# Nanobody substitutions against a plant cysteine proteinase inhibitor

The target was a cysteine proteinase inhibitor from Pentapetalae: MATLGGATPSSQNSTEIDSLARFAVEEHNKKENALLEFAKVVKAKEQVVAGTMHHLTVEVIDAGAKKLYEAKVWVKPWLNFKELQEFKPAGDSA

The starting nanobody, numbered sequentially along its chain, was: QVQLQESGGGLVQAGGSLRLSCAAAGRVSSLRFMGWFRQAPGKEREFVGTMDLRASATYYADSVKGRFIISRDNAKNTVYLQMNSLKPEDTAVYYCAAQTSVIGNFLENAYWGQGTQVTVSS

The two are predicted to dock like this:
């Protein structure tokens, strides 16, 4: 996947960003047989690629505890395509 | 909010060329994608190509890559589809589509034009 520019703060409304984050959590749960509950989006950036790459910092509930994850979701709206590229525990904040 | 008007359709012989135009009016400053879909009789509307208006990057369906070129004229809020090396299977109604969202799928969220017929004779 080629990056056409750097990631910038998302310009999309919060409802659309939340739906993308829920998609990421749901896909992760299916792939890993996990039970994370989506809580909220903490940070969202978008990046021009073939379509857009969305870099989301997502707060989830894991067995009652709040945790932060970093998700990358690739979207091509003209194909009704969404794909979870990465979902990992957030590293230490800088 | 956004109105789209296609023009440039017509009858052309196989191997020929045709240029379609799509002029956007209304609240155009927030549009992110403008592009083209087509629909042949009895078939579903299919993607042809689109331009990310912020990046000026273009993306095409495999069936038209190398033959169709999308360009724009920002002063006129107009996107063009240059169709070269036309084949009979390119015969369809061509629809312009435009969308502000980078997330929502086009079929549910885009503004659409009325369509322009392209017929490629063998």
């Amino acid at each position: 996947m080629a990056t056409l520019g750097g990631a910038t703060p998302s310009s999309q409304n919060s409802t659309e960003i939340d739906s993308l984050a829920r998609f990421a959590v749901e896909e992760h749960n299916k792939k890993e047989n996990a039970l994370l509950e989506f809580a909220k989006v903490v940070k969202a950036k978008e990046q021009v690629v073939a379509g857009t790459m969305h870099h989301l910092t997502v707060e989830v509930i894991d067995a009652g505890a709040k945790k932060l994850y970093e998700a990358k979701v690739w979207v091509k709206p003209w194909l009704n395509f969404k794909e979870l590229q990465e979902f990992k525990p957030a590293g230490d904040s800088a | 909010q956004v109105q789209l008007q296609e023009s440039g359709g017509g009858l052309v012989q196989a191997g020929g060329s045709l240029r379609l135009s799509c002029a956007a009016a209304g609240r155009v400053s927030s549009l992110r994608f403008m592009g083209w879909f087509r629909q042949a009789p009895g078939k579903e509307r299919e993607f042809v190509g689109t331009m990310d208006l912020r990046a000026s990057a273009t993306y095409y369906a495999d069936s038209v890559k190398g033959r169709f070129i999308i360009s724009r004229d920002n002063a006129k809020n107009t996107v063009y589809l240059q169709m070269n090396s036309l084949k009979p299977e390119d015969t369809a109604v061509y629809y312009c589509a435009a969308q502000t969202s980078v997330i929502g799928n086009f079929l549910e969220n885009a503004y659409w034009g009325q369509g322009t017929q392209v017929t490629v004779s063998s």

Nothing here was measured, and all structures and effects on binding came from structure prediction.

## CDR3 and the target helix

The starting nanobody served as the first template. The first design changed Asp52 to Ala in CDR2, plus Ile103 to Leu and Gly104 to Phe in CDR3. Asp52 had grazed the target's Val48, Ile103 had rested against its Gln12, Glu16, Leu20 and His54, and Gly104 had skimmed its Glu16 and Pro77. Predicted affinity decreased sharply, and no reliable complex emerged. Phenylalanine may have been too bulky for glycine's place, though any of the three could have been responsible.

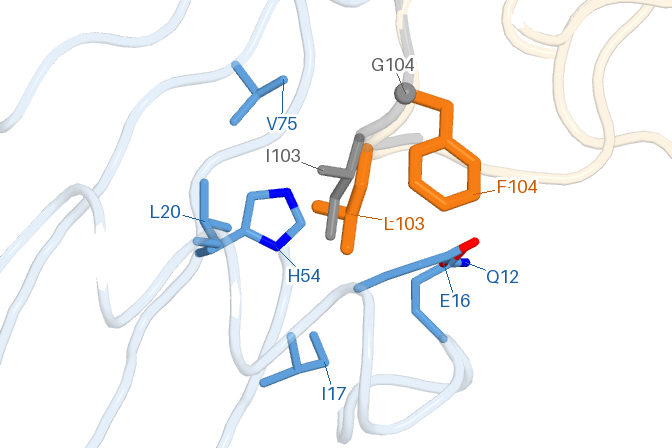
Ile103 to Leu and Gly104 to Phe near Gln12, Glu16, Leu20 and His54, with old side chains gray, new ones orange and target residues blue. Here and below, any dashes link polar atoms that lie close in one sampled model; the text follows the consensus of the predictions, so the two can differ.

Next came Gly104 to Leu and Asn105 to Phe, the asparagine having sat against the target's Asn80. Computed binding went down. Leu104 reached Glu16 and Ser19 on the target helix, but Phe105 found no lasting partner, and the binder's Arg54 lost its hydrogen bond to target Thr8. The added packing apparently did not offset those losses.

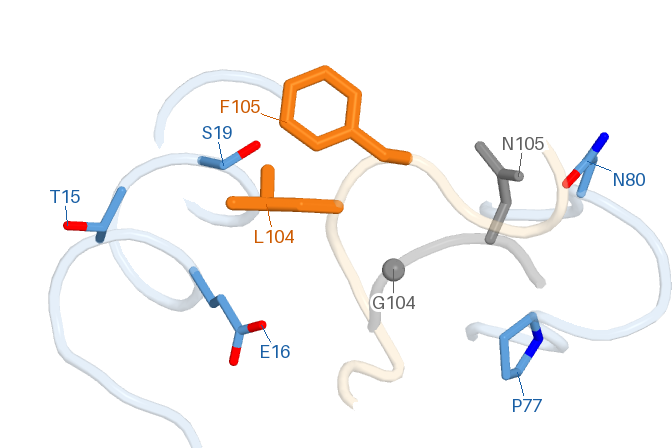
Gly104 to Leu and Asn105 to Phe near target Glu16, Ser19 and Asn80.

Another design paired Asn105 to Gln, beside target Asn80, with Phe106 to Asp. Phe106 had lain against the target's Pro77 and Trp78, with a hydrogen bond between its backbone and the proline's. Predicted affinity decreased greatly, leaving the binding mode uncertain. A charged carboxylate was probably a poor replacement for a ring on that nonpolar surface.

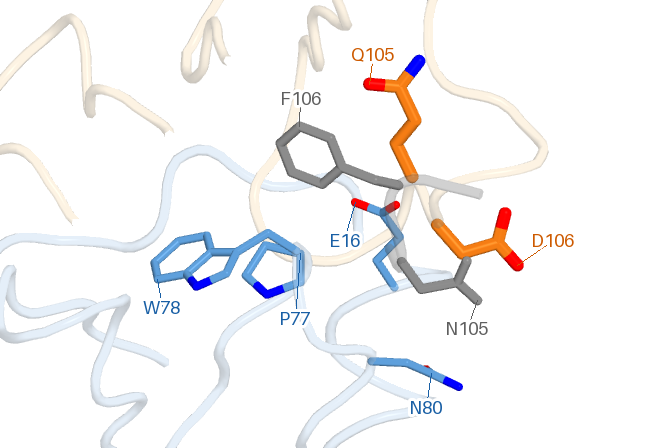
Asn105 to Gln and Phe106 to Asp, overlaid on the template's pose near target Pro77, Trp78 and Asn80.

Phe33 to Tyr altered a CDR1 ring that also leaned on target Pro77 and Trp78, while Ile103 to Thr altered the side chain between the target's helix and His54. Computed binding went down. Tyr33 added a hydrogen bond to target Thr52, and the binder's Val102 reached His54. Thr103 hydrogen-bonded to Glu16 and still met Leu20, but let go of Gln12 and His54, suggesting that polar bonds could not replace isoleucine's nonpolar bulk.

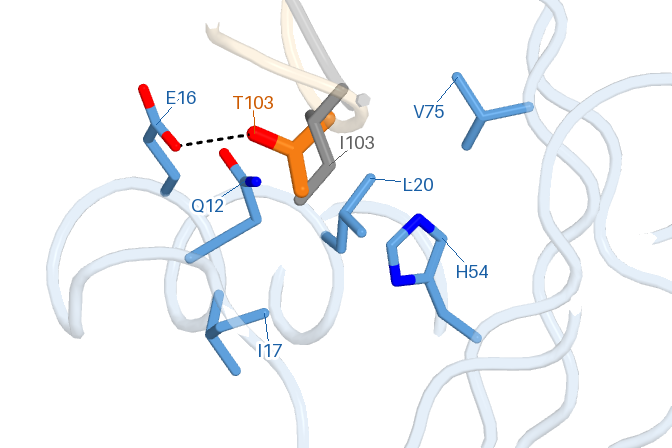
Ile103 to Thr near target Gln12, Glu16, Leu20 and His54.

Thr100 to Ser and Gly104 to Val changed two peripheral residues, one brushing target Gln12 and the other Glu16 and Pro77. Predicted affinity increased, and this design became the template. Ser100 stayed marginal, while Val104 settled against Glu16. That packing may have helped, although the serine's share could not be separated.

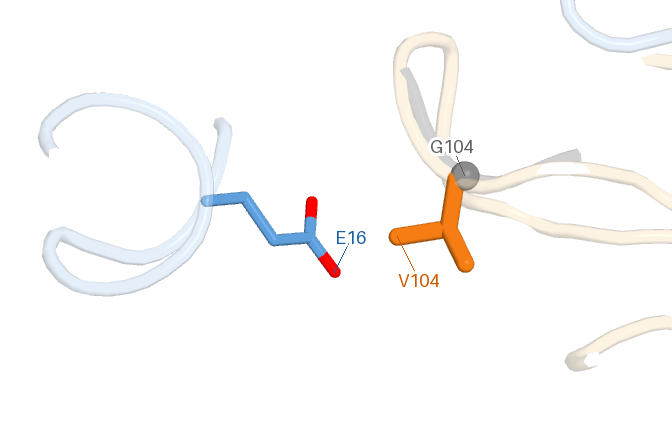
Gly104 to Val beside target Glu16.

## CDR1, CDR3 and the target's strands and loops

Phe33 to Tyr, over target Pro77 and Trp78, was then combined with Ser100 to His and Ser101 to Tyr. Ser100 had lightly touched target Gln12, and Ser101 had hydrogen-bonded to Glu16. Computed binding went down steeply, with no dependable pose. Replacing a small hydrogen-bond donor with a large ring at 101 plausibly disturbed the fit against the helix.

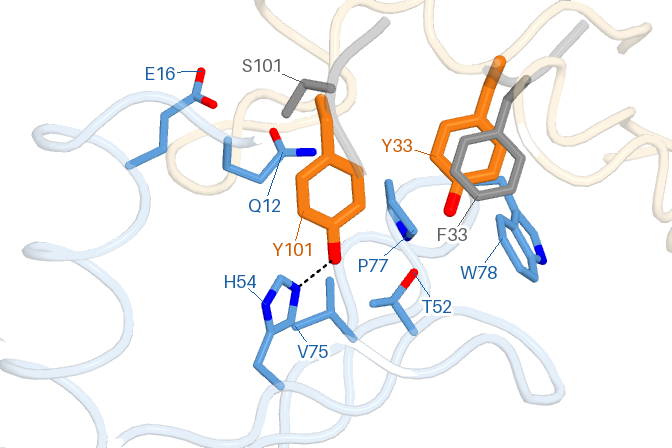
Ser101 to Tyr and Phe33 to Tyr near target Gln12, Glu16, Pro77 and Trp78.

The next design joined Phe33 to Tyr with Ala55 to Ser and Val102 to Leu. Ala55 had just reached the target's Val48, while Val102 had fitted against its Gln12 and Thr52 and made a backbone hydrogen bond to Gln12. Predicted affinity decreased a great deal. With no trustworthy complex to inspect, the cost of these modest changes went unexplained.

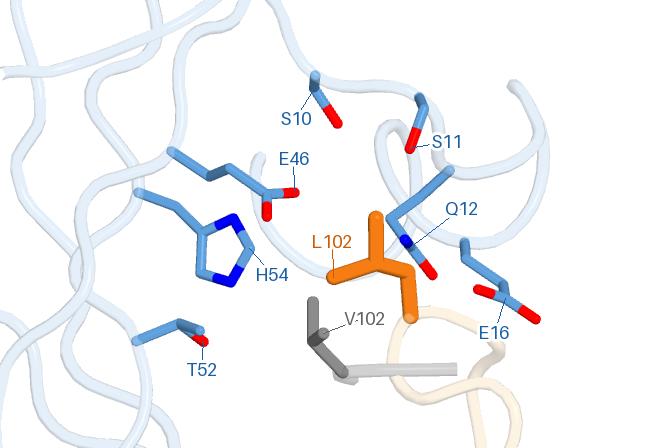
Val102 to Leu, overlaid on the template's pose near target Gln12, Glu46, Thr52 and His54.

Phe33 to Glu and Phe106 to Val replaced both rings on target Pro77 and Trp78. Alongside them, Arg54 to Ser replaced a CDR2 residue that had formed a salt bridge with target Glu46 and a hydrogen bond with Thr8. Computed binding went far down, and the model could not place the binder convincingly. Giving up aromatic packing and a charge pair together was the likely cause.

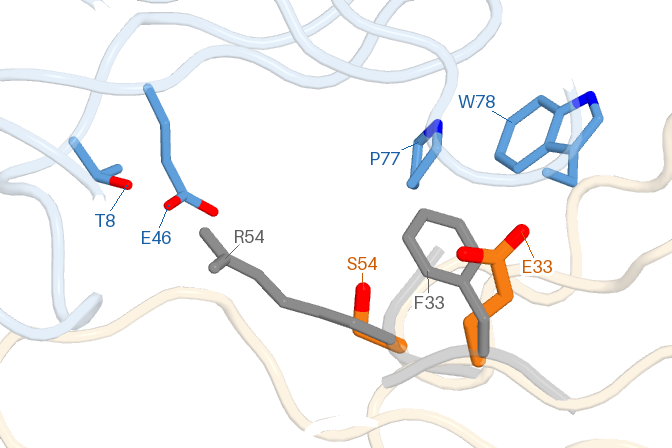
Phe33 to Glu and Arg54 to Ser, overlaid on the template's pose near target Thr8, Glu46, Pro77 and Trp78.

Val104 to Asp and Asn105 to Gln changed the residues contacting target Glu16 and Asn80, respectively. A large decrease in predicted affinity followed, again without a settled pose. Aspartate may have been repelled by Glu16, but Gln105 had now appeared in two large drops and was also suspect.

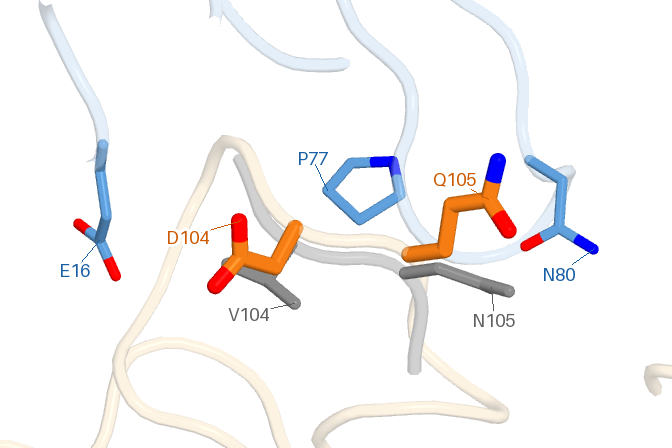
Val104 to Asp and Asn105 to Gln near target Glu16, Pro77 and Asn80.

## Around the target's Trp78

In CDR2, Tyr59 had contacted target Ala50 and Trp78 and hydrogen-bonded to the backbone of Val49. Tyr59 to Phe was tried with Ser100 to Gly, at the fringe of target Gln12. Computed binding was essentially unchanged, so the template stayed. Phe59 lost the hydrogen bond but nestled against Leu4, Val49, Ala50 and Trp78, while Gly100 remained peripheral. The hydroxyl therefore seemed dispensable.

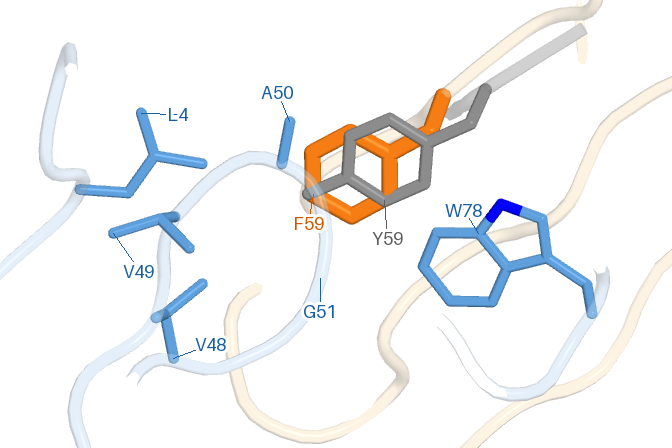
Tyr59 to Phe near target Leu4, Val49, Ala50 and Trp78.

Phe33 to Tyr, on target Pro77 and Trp78, returned with Val104 to Gly, which removed the side chain resting on Glu16. Predicted affinity increased, and both substitutions entered the template. Tyr33 kept the same partners, and Gly104 only skimmed Glu16 and Pro77. The contacts did not explain the gain, but valine's packing was evidently not essential.

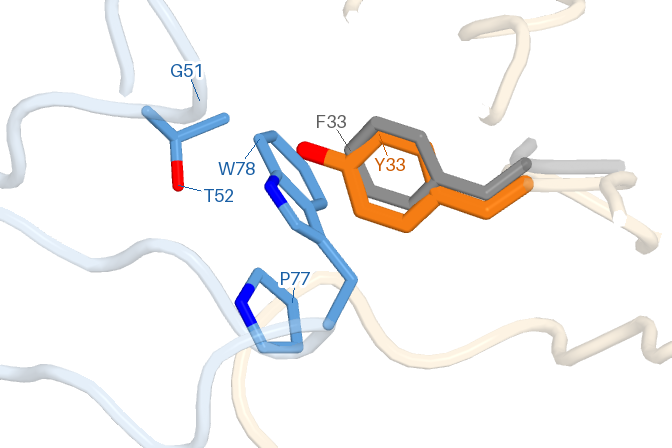
Phe33 to Tyr near target Thr52, Pro77 and Trp78.

The reversal, Tyr33 to Phe, was tested with Asn105 to Leu, at the contacts with target Pro77, Trp78 and Asn80. Computed binding went down heavily. Phe33 held Trp78 but lost Pro77, Leu105 still met Asn80, and the binder's Ile103 gained target Ile17. The ring may have shifted, or leucine may have suited the polar Asn80 poorly.

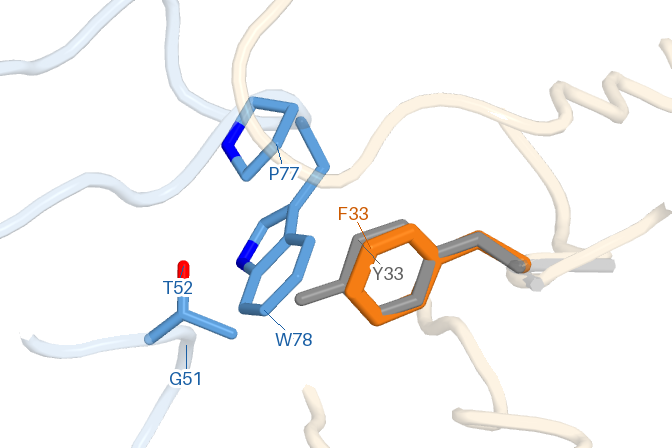
Tyr33 to Phe near target Thr52, Pro77 and Trp78.

Tyr33 to Glu and Phe106 to Tyr changed both rings on target Pro77 and Trp78, while Gln99 to His changed a residue that had grazed Pro77. Predicted affinity decreased drastically, and no credible pose remained. As in the earlier Glu33 design, a charge against this nonpolar patch was a likely contributor.

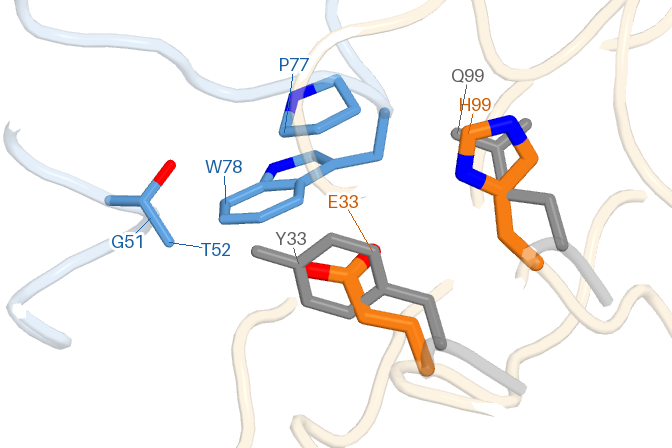
Tyr33 to Glu and Gln99 to His near target Pro77 and Trp78.

## The CDR3 tip and the target strands

Val102 to Asn and Ile103 to Tyr replaced the aliphatic pair that had covered target Gln12, Glu16, Leu20, Thr52 and His54. Computed binding went down sharply, and the binder had no well-defined position. A polar amide and a bulky ring probably could not reproduce the fit of those branched side chains.

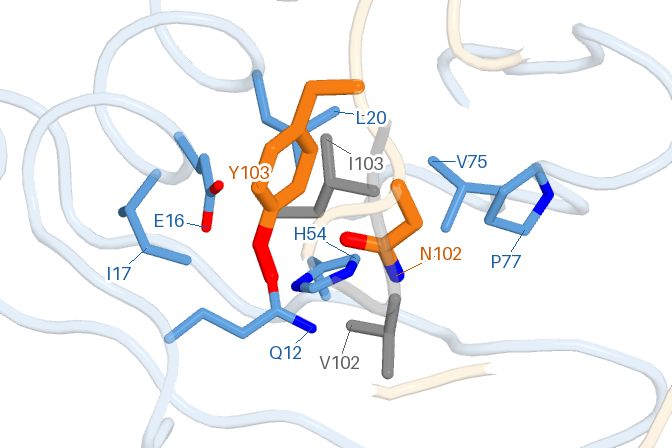
Val102 to Asn and Ile103 to Tyr near target Gln12, Glu16, Leu20 and His54.

Ala55 to Leu enlarged the residue against target Val48, and Asn105 to His put a ring by Asn80. The decrease in predicted affinity was large. Leu55 added Glu46, His105 kept Asn80, and new hydrogen bonds linked the binder's Tyr33 to target Thr52 and its Arg54 to Ser11 and the Pro9 backbone. However, the binder's Phe37 left Trp78, Tyr59 lost its bond to Val49, and Val102 lost its bond to Gln12. The extra bulk seemed to have displaced the binder.

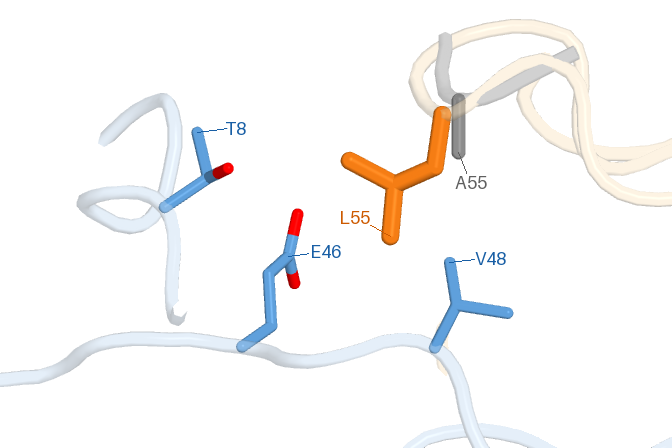
Ala55 to Leu near target Thr8, Glu46 and Val48, with the template overlaid on the new pose.

Ala55 to Gly and Ile103 to Val each removed a carbon, one beside target Val48 and the other between the helix and His54. Computed binding went down. Gly55 made no consistent contact, and Val103 retained Glu16 and Leu20 but lost Gln12 and His54, as threonine had. Both sites were probably underfilled.

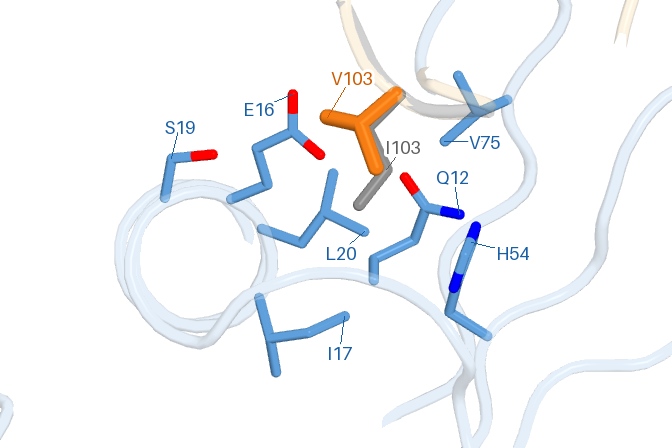
Ile103 to Val near target Gln12, Glu16, Leu20 and His54.

## CDR2 and the flanks of CDR3

Tyr59 to Asn replaced the ring that had touched target Ala50 and Trp78 and bonded to Val49. With it came Ser100 to Lys and Gly104 to Ala, at light contacts with target Gln12 and with Glu16 and Pro77, respectively. Predicted affinity increased, making this the template. Asn59 kept Ala50 and Trp78 without the hydrogen bond, and the other two stayed peripheral. Alanine might have stiffened the loop, but the contacts offered no clear explanation.

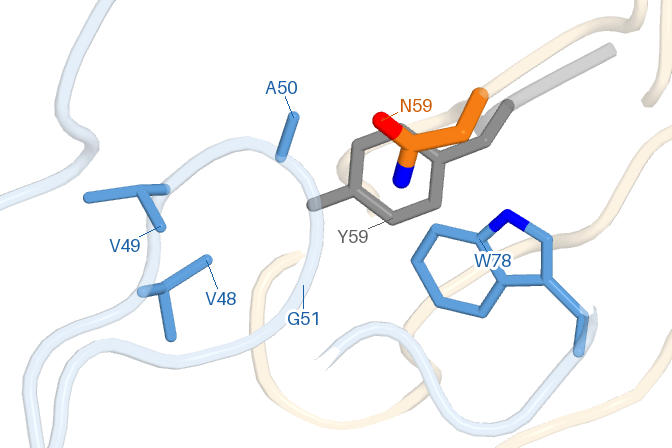
Tyr59 to Asn near target Val49, Ala50 and Trp78.

Asn59 to Tyr and Ala104 to Gly undid two of those substitutions, beside target Ala50 and Trp78 and near Glu16 and Pro77. Computed binding went down, even though Tyr59 regained its bond to Val49 and the binder's Ser101 gained one to target Gln12. This suggested that Asn59, Ala104 or both had contributed to the preceding gain.

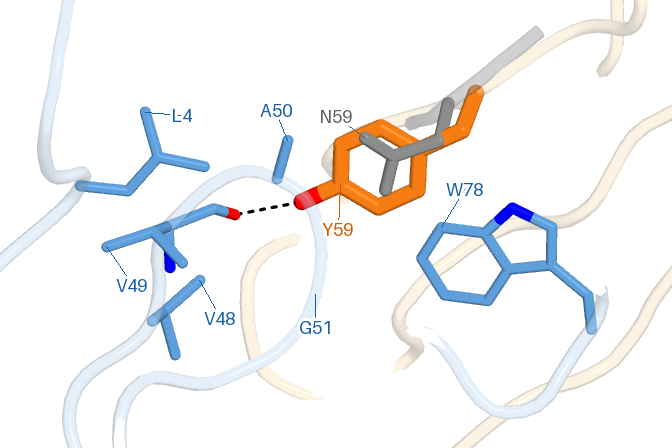
Asn59 to Tyr near target Val49, Ala50 and Trp78.

Ala104 to Gly was also combined with Ser56 to Gly and Val102 to Leu. Ser56 had lacked a steady partner, while Val102 had contacted target Gln12 and Thr52. Predicted affinity decreased. Leu102 kept those partners and the backbone bond and added Glu46 and His54, while Gly56 stayed clear and Gly104 remained marginal. The contacts did not account for the decline, although two new glycines could have loosened the loops.

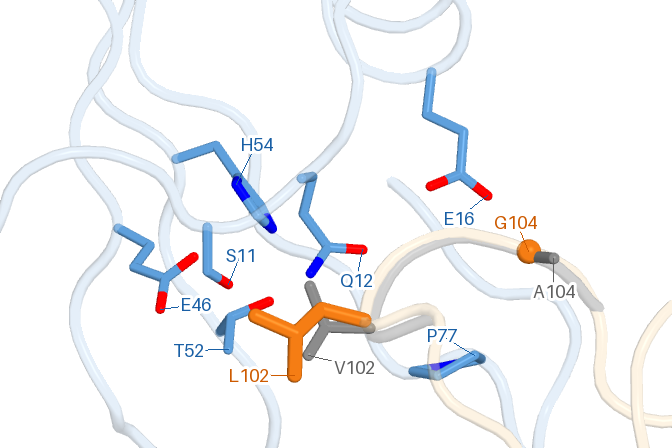
Val102 to Leu and Ala104 to Gly near target Gln12, Glu16, Glu46, Thr52 and His54.

## What the predictions favored

The best design carried Tyr33, Asn59, Lys100 and Ala104. Its modelled interface was confident, and its predicted affinity was far above that of the starting nanobody.

Its sequence was: QVQLQESGGGLVQAGGSLRLSCAAAGRVSSLRYMGWFRQAPGKEREFVGTMDLRASATNYADSVKGRFIISRDNAKNTVYLQMNSLKPEDTAVYYCAAQKSVIANFLENAYWGQGTQVTVSS

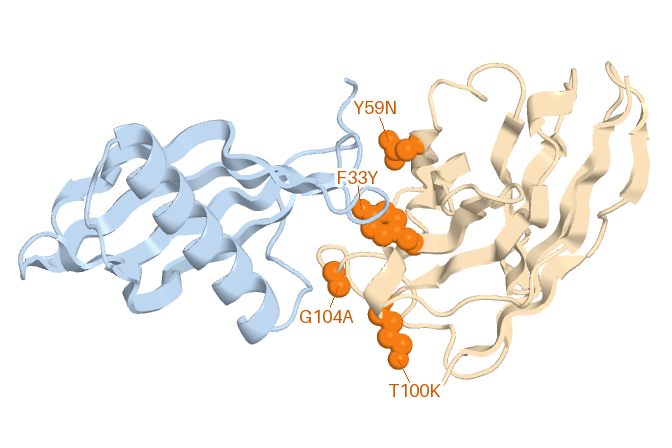
The whole final complex, with the target pale blue, the binder pale orange and side chains that differ from the start as orange spheres.

The predictions favored aromatic cover for the target's Pro77 and Trp78 from Tyr33 and Phe106, with the binder's Phe37, Phe47, Thr50 and Asn59 also around Trp78. At the target's helix and neighboring surface, they favored Ser101 as a small donor to Glu16, Val102 against Gln12 and Thr52, and Ile103 spanning Leu20 and His54. The binder's Arg32 and Arg54 supplied positive charge to target Glu46, and Ala55 fitted Val48. Every design that replaced the binder's Asn105, beside target Asn80, lost predicted affinity.

Position 100 accepted varied side chains, position 59 did not need a ring, and position 104 did best with small, uncharged residues. Since substitutions always came in groups, individual effects remained inferences. The predictions argued against acidic residues at binder positions 33, 104 and 106, large rings at 101, 103 and 104, shortening Ile103, and adding contacts at the expense of the existing fit.